User: The target is a TRASH domain-containing protein from Lachnospiraceae, possibly just one domain of it: MKEAHCKHCGKRIYNDEIALNIKIFGKQVGYIRCYDCLSEFLGCKSDKLRKTSLFYKNTGCSIFQVKYTYEGEPNE

The starting binder is an antibody Fv: VH: QVQLQQSGPELEKPGASVKISCKASGYISPLYFINWVKQSHGKSLEWIGLIPADDGQTSYNQKFRGKATLTVDKSSSTAYMDLLSLTSEDSAVYFCARMTILEWSFDYWGSGTPVTVSS VL: DIELTQSPAIMSASPGEKVTMTCSASSSVSDMHWYQQKSGTSPKRWIYDTSKLDSGVPGRFSGSGSGNSYSLTISSVEAEDDATYYCQQDGVMQWTFGSGTKVEIK

Structure prediction before any mutation:
Amino acid sequence: MKEAHCKHCGKRIYNDEIALNIKIFGKQVGYIRCYDCLSEFLGCKSDKLRKTSLFYKNTGCSIFQVKYTYEGEPNE
Amino acid sequence: QVQLQQSGPELEKPGASVKISCKASGYISPLYFINWVKQSHGKSLEWIGLIPADDGQTSYNQKFRGKATLTVDKSSSTAYMDLLSLTSEDSAVYFCARMTILEWSFDYWGSGTPVTVSS
Amino acid sequence: DIELTQSPAIMSASPGEKVTMTCSASSSVSDMHWYQQKSGTSPKRWIYDTSKLDSGVPGRFSGSGSGNSYSLTISSVEAEDDATYYCQQDGVMQWTFGSGTKVEIK
């Protein structure tokens, strides 16, 4: 499982960012943006998008239950 | 132009159920949820719950679990709310309202459906 | 649940006066939204994300605040501002509204 990076700015991105892009644009989305770039693209605050990811995770959205990227090892 | 057209006034007896509709013109996006809000006697507003148009997974205010059931028909862009086991405390105006996940606010509201439960 | 306390519940103002109403949250929230409702009509979104005016809202309206304390100000009231104003928090699910501030224009 590989590290993932924002297609727009190149910064390291994590599972919830990828899940949110898929939720908004569909499973075929190829241009994955980090929260900062995605919020700029959509015209909102990035904190609203982080809240959206948390909302979907907490309500059981299956897109947010899938692992898309390597997020690191806690003990290494 | 977004419009939320709600079904007309309801008069019911205690113990009955009622189904209220909310048709959204131009509403198809994972960015928007249809929400329901109760307003008793022109006073405070209470959030009942929401339903995403795309996957139908509802979220409810705990106060309304068992009272309200939210559904959506994607083919007609119509959201529904069933109110069960009506009592006089359910007499209110019920609004549907669109919520955007970009601001988490209710940017468009329906005209409201009055429900009167005879005592 | 986050409780929102609006103050005052009712206020009177003459045209041209500055009015300010407040919305206090029982816990810190990220933004406050405001709705105008005239008698017999649906609420309309008025101010969102604390300080952004919705389309068509007159420039005499402003919103401010952070954390637990938010306000809506009308710099110079007009007759058409006669309405009830409700705040709404977006910090925690189980979204809640304030009980409203009714503004009466004389």

Where is the site?

Model: It is mostly helical, covering Lys23, Ile24 and much of the stretch from Leu42 to Ser62. Numbering is sequential along each chain; binder residues carry VH or VL, and unprefixed residues are the target's. Every structure and binding outcome here comes from computation, not experiment.

User: VH Gln57 grazes Thr59, Gly60 and Cys61, and VL Trp95 grazes Lys51. If we swap in VH Gln57Arg and VL Trp95Glu, does the binder hold on any differently?

Model: Yes, it is predicted to hold on better, and this variant becomes the baseline. The arginine hydrogen-bonds to the Thr59 and Gly60 backbone and rests against Cys61, while the glutamate only brushes Lys51. Longer reach and complementary charge may both help.

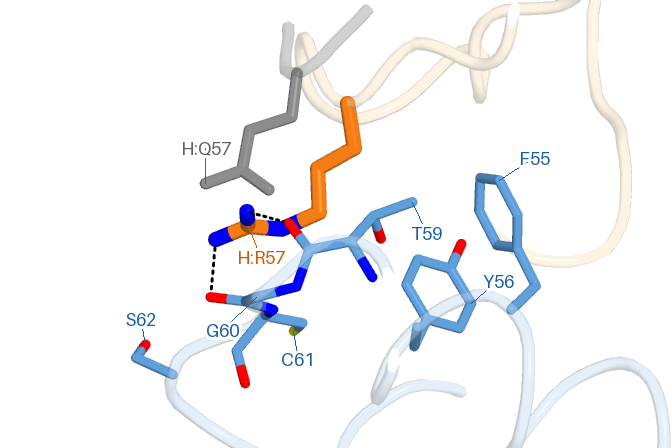
VH Gln57Arg near Thr59, Gly60 and Cys61, with the old side chain gray, the new orange and target residues blue. Dashes in these pictures mark polar contacts in a single prediction; the description keeps to bonds found in a majority of the models.

User: VH Leu31 contacts Ile24, and VH Pro52 contacts Phe55. How do VH Leu31Phe and VH Pro52Tyr change affinity?

Model: They probably lower it sharply. The tyrosine hydrogen-bonds to Tyr56, but the phenylalanine hardly reaches Ile24, and VH Arg57 loses its Gly60 bond. The added bulk may displace neighboring residues.

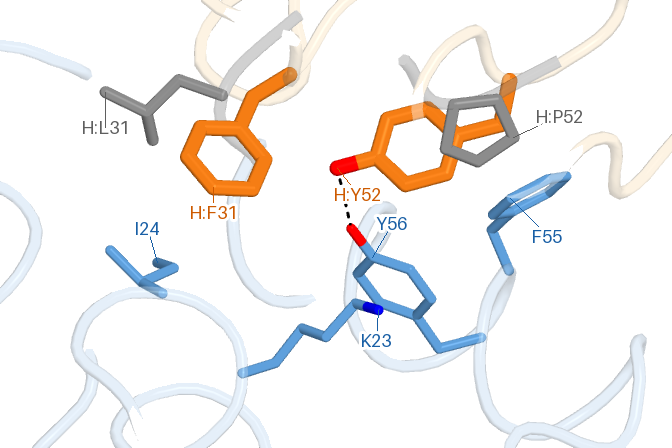
VH Pro52Tyr and VH Leu31Phe with Lys23, Ile24, Phe55 and Tyr56.

User: VH Leu50 lies against Phe55, and VH Glu103 skims Lys48. Suppose VH Leu50Pro and VH Glu103Ile were present. Would this be a poorer binder?

Model: Yes, a poorer one in the predictions. The contacts change too little to explain it, though proline could strain the backbone and isoleucine removes a negative charge near Lys48.

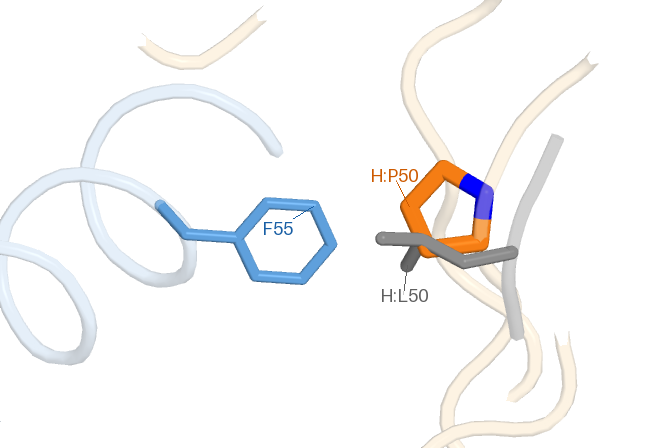
VH Leu50Pro beside Phe55.

User: VH Leu102 touches Leu42 and Cys44, and VL Asp31 forms salt bridges with Lys45 and Lys48. Do VH Leu102Asn and VL Asp31Ser weaken binding?

Model: Yes, predicted binding falls steeply. The asparagine hydrogen-bonds to the Leu42 backbone and the serine to Lys48, apparently a poor trade for nonpolar contact and charge pairing.

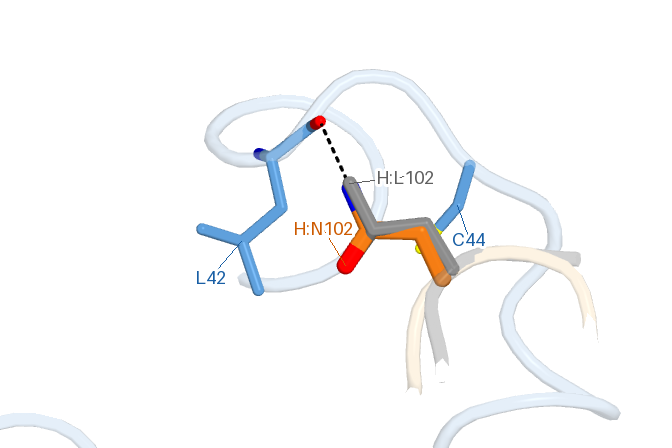
VH Leu102Asn beside Leu42 and Cys44.

User: Again starting from VH Leu102, and with VL Ser30 skimming Asp47 and Lys48, do VH Leu102Met and VL Ser30Thr alter the hold?

Model: Not really; the modelled hold is as before, so the baseline stays. Methionine keeps Cys44 but not Leu42, and threonine remains peripheral. Both mutations are conservative, which may explain the tolerance.

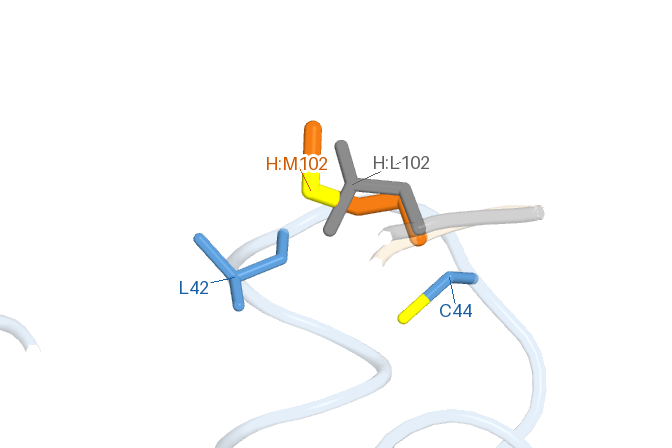
VH Leu102Met with Leu42 and Cys44.

User: VH Arg57 bonds to the Thr59 and Gly60 backbone, and VL Asp31 pairs with Lys45 and Lys48. How do VH Arg57Lys and VL Asp31Val change affinity?

Model: They probably lower it. The lysine keeps the Gly60 bond but loses Thr59, perhaps because it lacks arginine's broad hydrogen-bonding head. Valine cannot form the salt bridges, so either mutation could contribute.

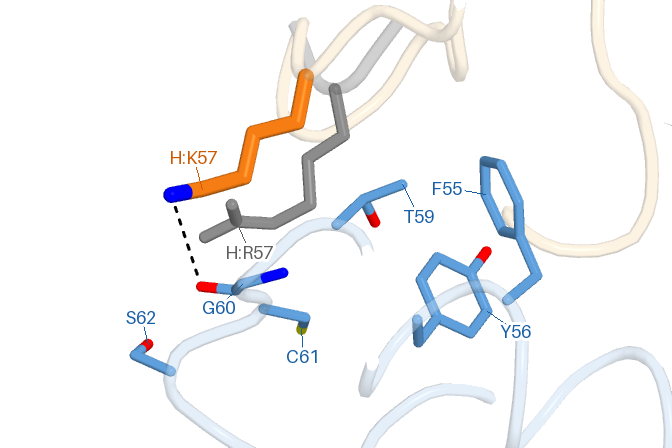
VH Arg57Lys near Thr59, Gly60 and Cys61.

User: VH Trp104 lies across Lys48, Lys51, Thr52 and Phe55. VH Asp55 pairs with Lys23, VH Leu102 touches Leu42 and Cys44, and VL Gly91 bonds to Lys51 through backbone. Would VH Asp55Asn, VH Leu102Asn, VH Trp104Val and VL Gly91Pro make a poorer binder?

Model: Yes, a far poorer one by prediction, with no reliable placement on the target. Losing the large ring is a plausible cause, but it cannot be separated from the other mutations.

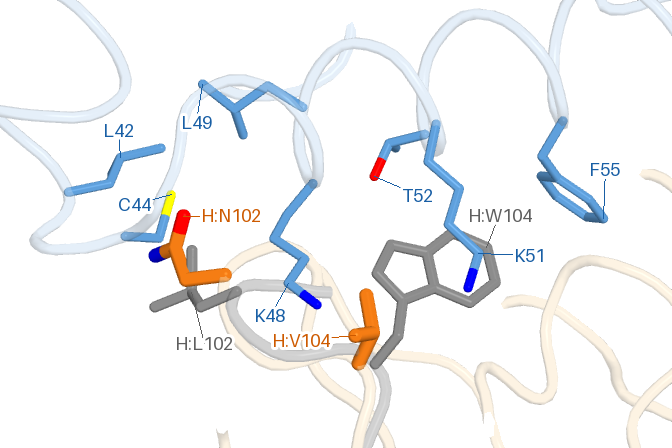
VH Trp104Val and VH Leu102Asn, overlaid on the baseline pose, near Leu42, Cys44, Lys48, Thr52 and Phe55.

User: VH Asp54 and VH Asp55 pair with Lys23, while VH Ile101 and VH Trp104 both touch Thr52. Do VH Asp54Tyr, VH Asp55Glu, VH Ile101Gln and VH Trp104Glu weaken binding?

Model: Yes, computed binding drops greatly, and the pose is too uncertain to read contacts from. Polar side chains replacing hydrophobic ones in CDR-H3 may undermine the center of the interface.

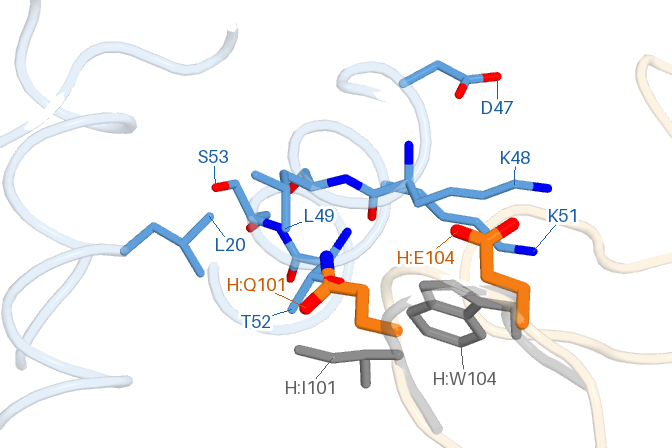
VH Ile101Gln and VH Trp104Glu, overlaid on the baseline pose, near Lys48, Leu49, Lys51 and Thr52.

User: VH Asp55 pairs with Lys23, VH Ile101 touches Thr52, VH Glu103 skims Lys48, and VL Val92 meets Leu54. With VH Asp55Tyr, VH Ile101Trp, VH Glu103Gln and VL Val92Asp, is the hold any different?

Model: Not really; it is predicted to match the baseline, which stays. The tyrosine bonds to the backbone from Thr59 to Cys61, and the tryptophan reaches Ile24 and Leu49. Losing a Lys23 salt bridge and some VH Arg57 contacts may cancel those gains.

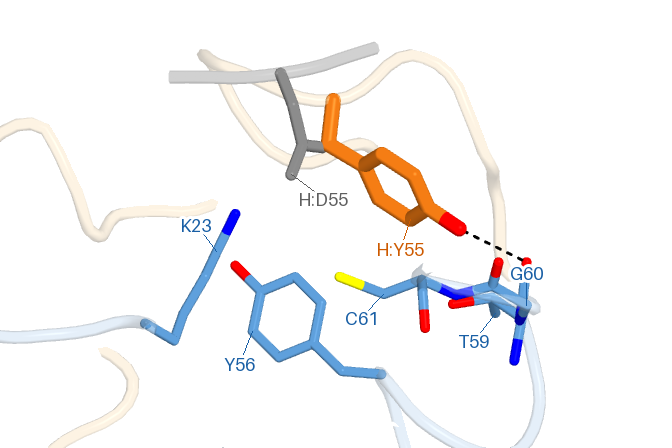
VH Asp55Tyr with Lys23, Tyr56, Thr59, Gly60 and Cys61.

User: VH Trp104 spans Lys48 to Phe55, and VL Asp90 pairs with Lys48. How do VH Trp104Asp and VL Asp90Gln change affinity?

Model: They probably lower it. The new aspartate only brushes Lys48 and Lys51, and the glutamine rests against Lys51. Lys48 loses its salt bridges to VL, so both packing and charge pairing seem to suffer.

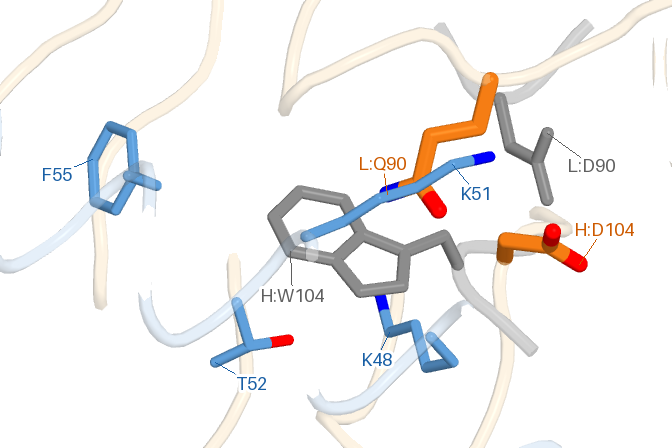
VH Trp104Asp and VL Asp90Gln with Lys48, Lys51, Thr52 and Phe55.

User: VL Glu95 grazes Lys51, which VH Trp104 also contacts. Suppose VH Trp104Asp came with VL Glu95Trp. Would that be a poorer binder?

Model: Yes, it is expected to be much poorer. The aspartate now pairs with Lys48 and Lys51, but leaves Thr52 and Phe55, and the restored VL tryptophan makes no lasting contact. Charge apparently cannot replace the ring at VH position 104.

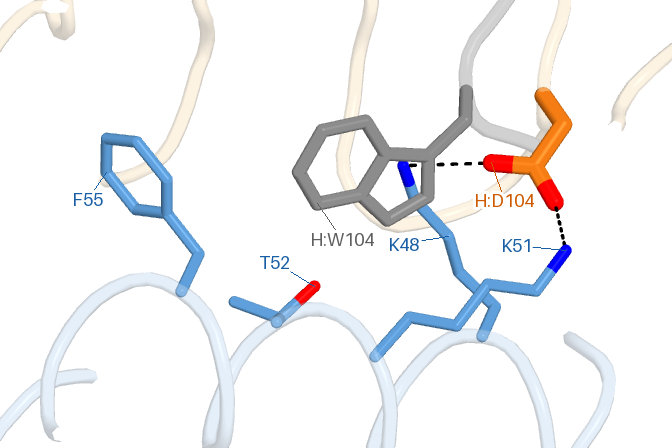
VH Trp104Asp with Lys48, Lys51, Thr52 and Phe55.

User: VH Asp55 pairs with Lys23 and VL Asp49 with Lys48; VH Leu102 touches Leu42 and Cys44, and VH Glu103 skims Lys48. Do VH Asp55Trp, VH Leu102Ile, VH Glu103Trp and VL Asp49Tyr weaken binding?

Model: Yes, heavily, according to the predictions. The rings find contacts around Tyr56 and Lys45, but the isoleucine loses Leu42 and the aspartates' salt bridges go. Stripping so much negative charge likely suits this lysine-rich surface badly.

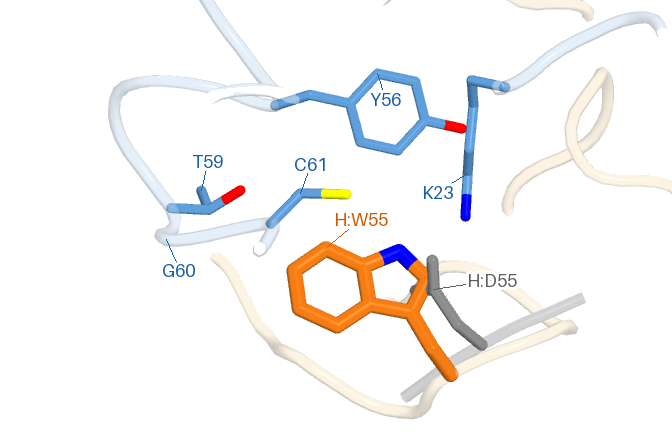
VH Asp55Trp with Lys23, Tyr56, Thr59, Gly60 and Cys61.

User: In the baseline, VH Pro52 touches Phe55, VH Leu102 touches Leu42 and Cys44, VL Asp90 pairs with Lys48, and VL Met93 meets Asn58. Do VH Pro52Ala, VH Leu102Thr, VL Asp90Glu and VL Met93Leu alter the hold?

Model: Yes, the modelled hold is better, making this the baseline. Alanine contacts Phe55 and Tyr56, threonine keeps Leu42 and Cys44, and leucine settles against Phe55. The longer glutamate pairs with both Lys48 and Lys51, a plausible gain, though no mutation is isolated.

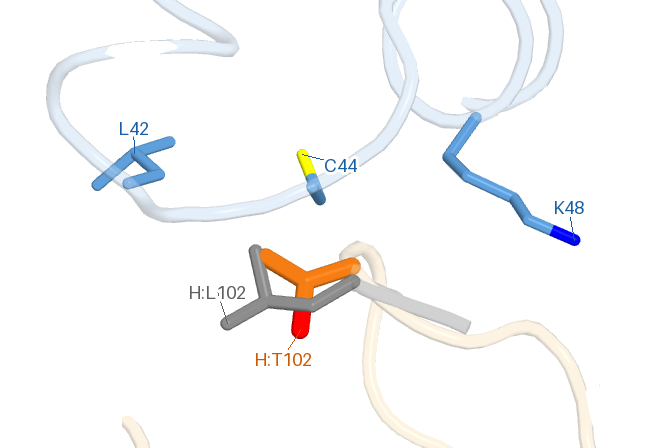
VH Leu102Thr with Leu42, Cys44 and Lys48.

User: VH Asp55 still pairs with Lys23, and VL Leu93 touches Phe55. How do VH Asp55Asn and VL Leu93Val change affinity?

Model: They probably leave it unchanged, and neither is kept. Valine contacts Phe55 and Lys51. Asparagine gives up the salt bridge, which may be dispensable while VH Asp54 remains.

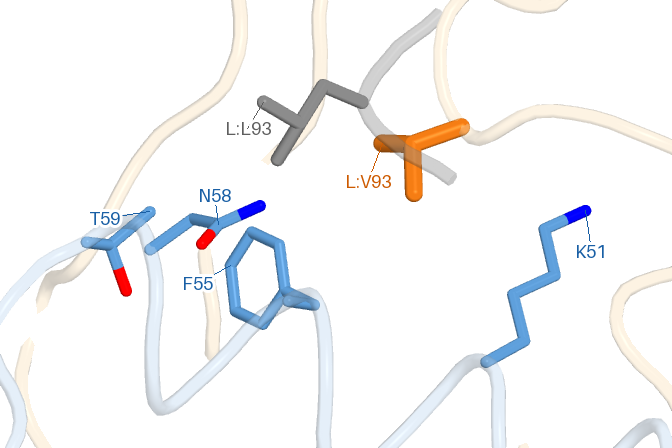
VL Leu93Val near Lys51 and Phe55.

User: VH Thr58 grazes Phe55 and Thr59, and VL Asp31 pairs with Lys45 and Lys48. Would VH Thr58Ser and VL Asp31Phe make a poorer binder?

Model: No, it is predicted to be about as good, so the baseline stands. Serine stays marginal, and the ring lies against Lys45, Asp47 and Lys48. That packing may replace the salt bridges in a way the smaller serine and valine at VL position 31 could not.

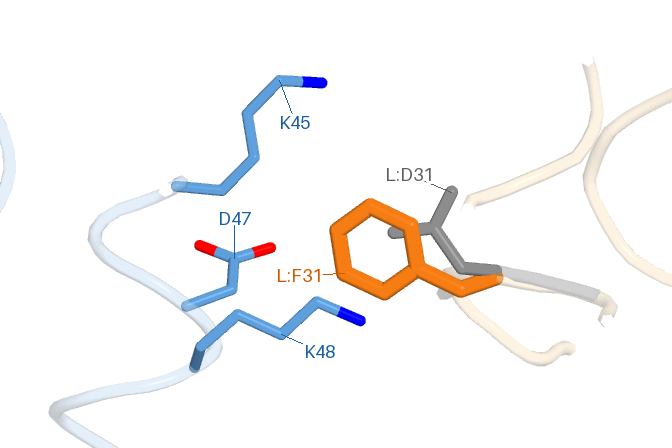
VL Asp31Phe with Lys45, Asp47 and Lys48.

User: VH Ala53 has no lasting target contact, and VH Ile101 touches Ile24 and Thr52. Do VH Ala53Met and VH Ile101Phe weaken binding?

Model: No, they strengthen predicted binding, and both enter the baseline. The ring adds Leu42 and Leu49 to its contacts, apparently filling a hydrophobic patch. The methionine stays off the target, though an indirect contribution is possible.

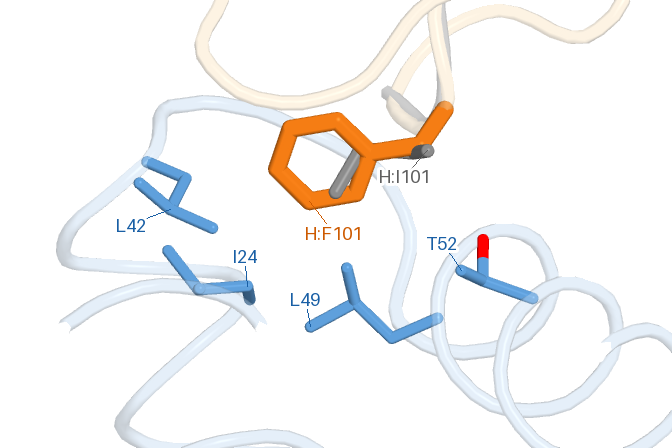
VH Ile101Phe among Ile24, Leu42, Leu49 and Thr52.

User: VH Ala52 touches Phe55 and Tyr56, and VL Glu90 pairs with Lys48 and Lys51. If we swap in VH Ala52Tyr and VL Glu90Trp, is the hold any different?

Model: Yes, the computed hold is far weaker. The tyrosine bonds to Tyr56 but leaves Phe55, while VH Phe33 and VH Asp54 lose contacts with Tyr56, suggesting crowding. The tryptophan also forfeits the glutamate's salt bridges.

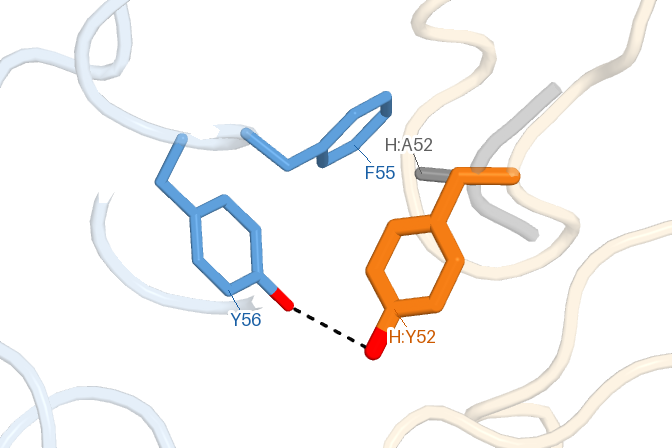
VH Ala52Tyr beside Phe55 and Tyr56.

User: Which design comes out best?

Model: The baseline carrying VH Pro52Ala, Ala53Met, Gln57Arg, Ile101Phe and Leu102Thr, with VL Asp90Glu, Met93Leu and Trp95Glu. It is predicted to bind far better than the start, with a confidently modelled interface: VH: QVQLQQSGPELEKPGASVKISCKASGYISPLYFINWVKQSHGKSLEWIGLIAMDDGRTSYNQKFRGKATLTVDKSSSTAYMDLLSLTSEDSAVYFCARMTFTEWSFDYWGSGTPVTVSS VL: DIELTQSPAIMSASPGEKVTMTCSASSSVSDMHWYQQKSGTSPKRWIYDTSKLDSGVPGRFSGSGSGNSYSLTISSVEAEDDATYYCQQEGVLQETFGSGTKVEIK

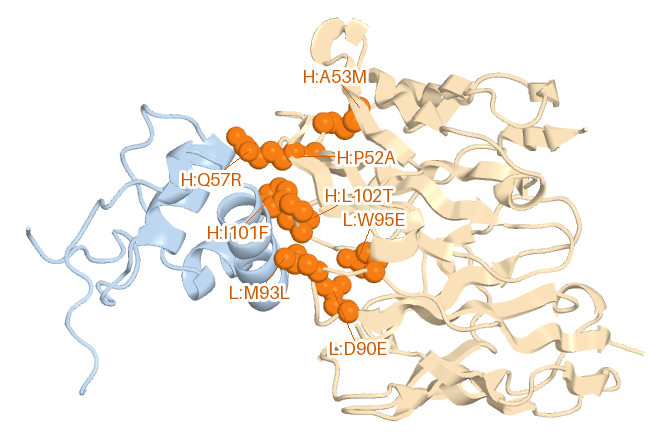
The final complex, with the target pale blue, the binder pale orange and side chains that differ from the start as orange spheres.

User: What does this target want from a binder?

Model: The predictions favor a hydrophobic center bordered by acidic residues. The center has tryptophan at VH 104 spanning Lys48 to Phe55, and phenylalanine at VH 101 against Ile24, Leu42 and Leu49. VH Phe33, VH Leu50 and VL Leu93 surround Phe55, while threonine, leucine or methionine suits VH 102.

At the edges, they favor arginine at VH 57 for the backbone around Thr59, and carboxylates at VH 54 for Lys23, VL 49 and VL 90 for Lys48, and VL 90 and VL 95 for Lys51. VH 55 and VL 31 can tolerate some uncharged replacements.

They disfavor variants that replace VH Trp104, put tyrosine at VH 52 or asparagine at VH 102, or remove several acidic residues at once. Since every variant combines mutations, these preferences for individual positions remain inferences.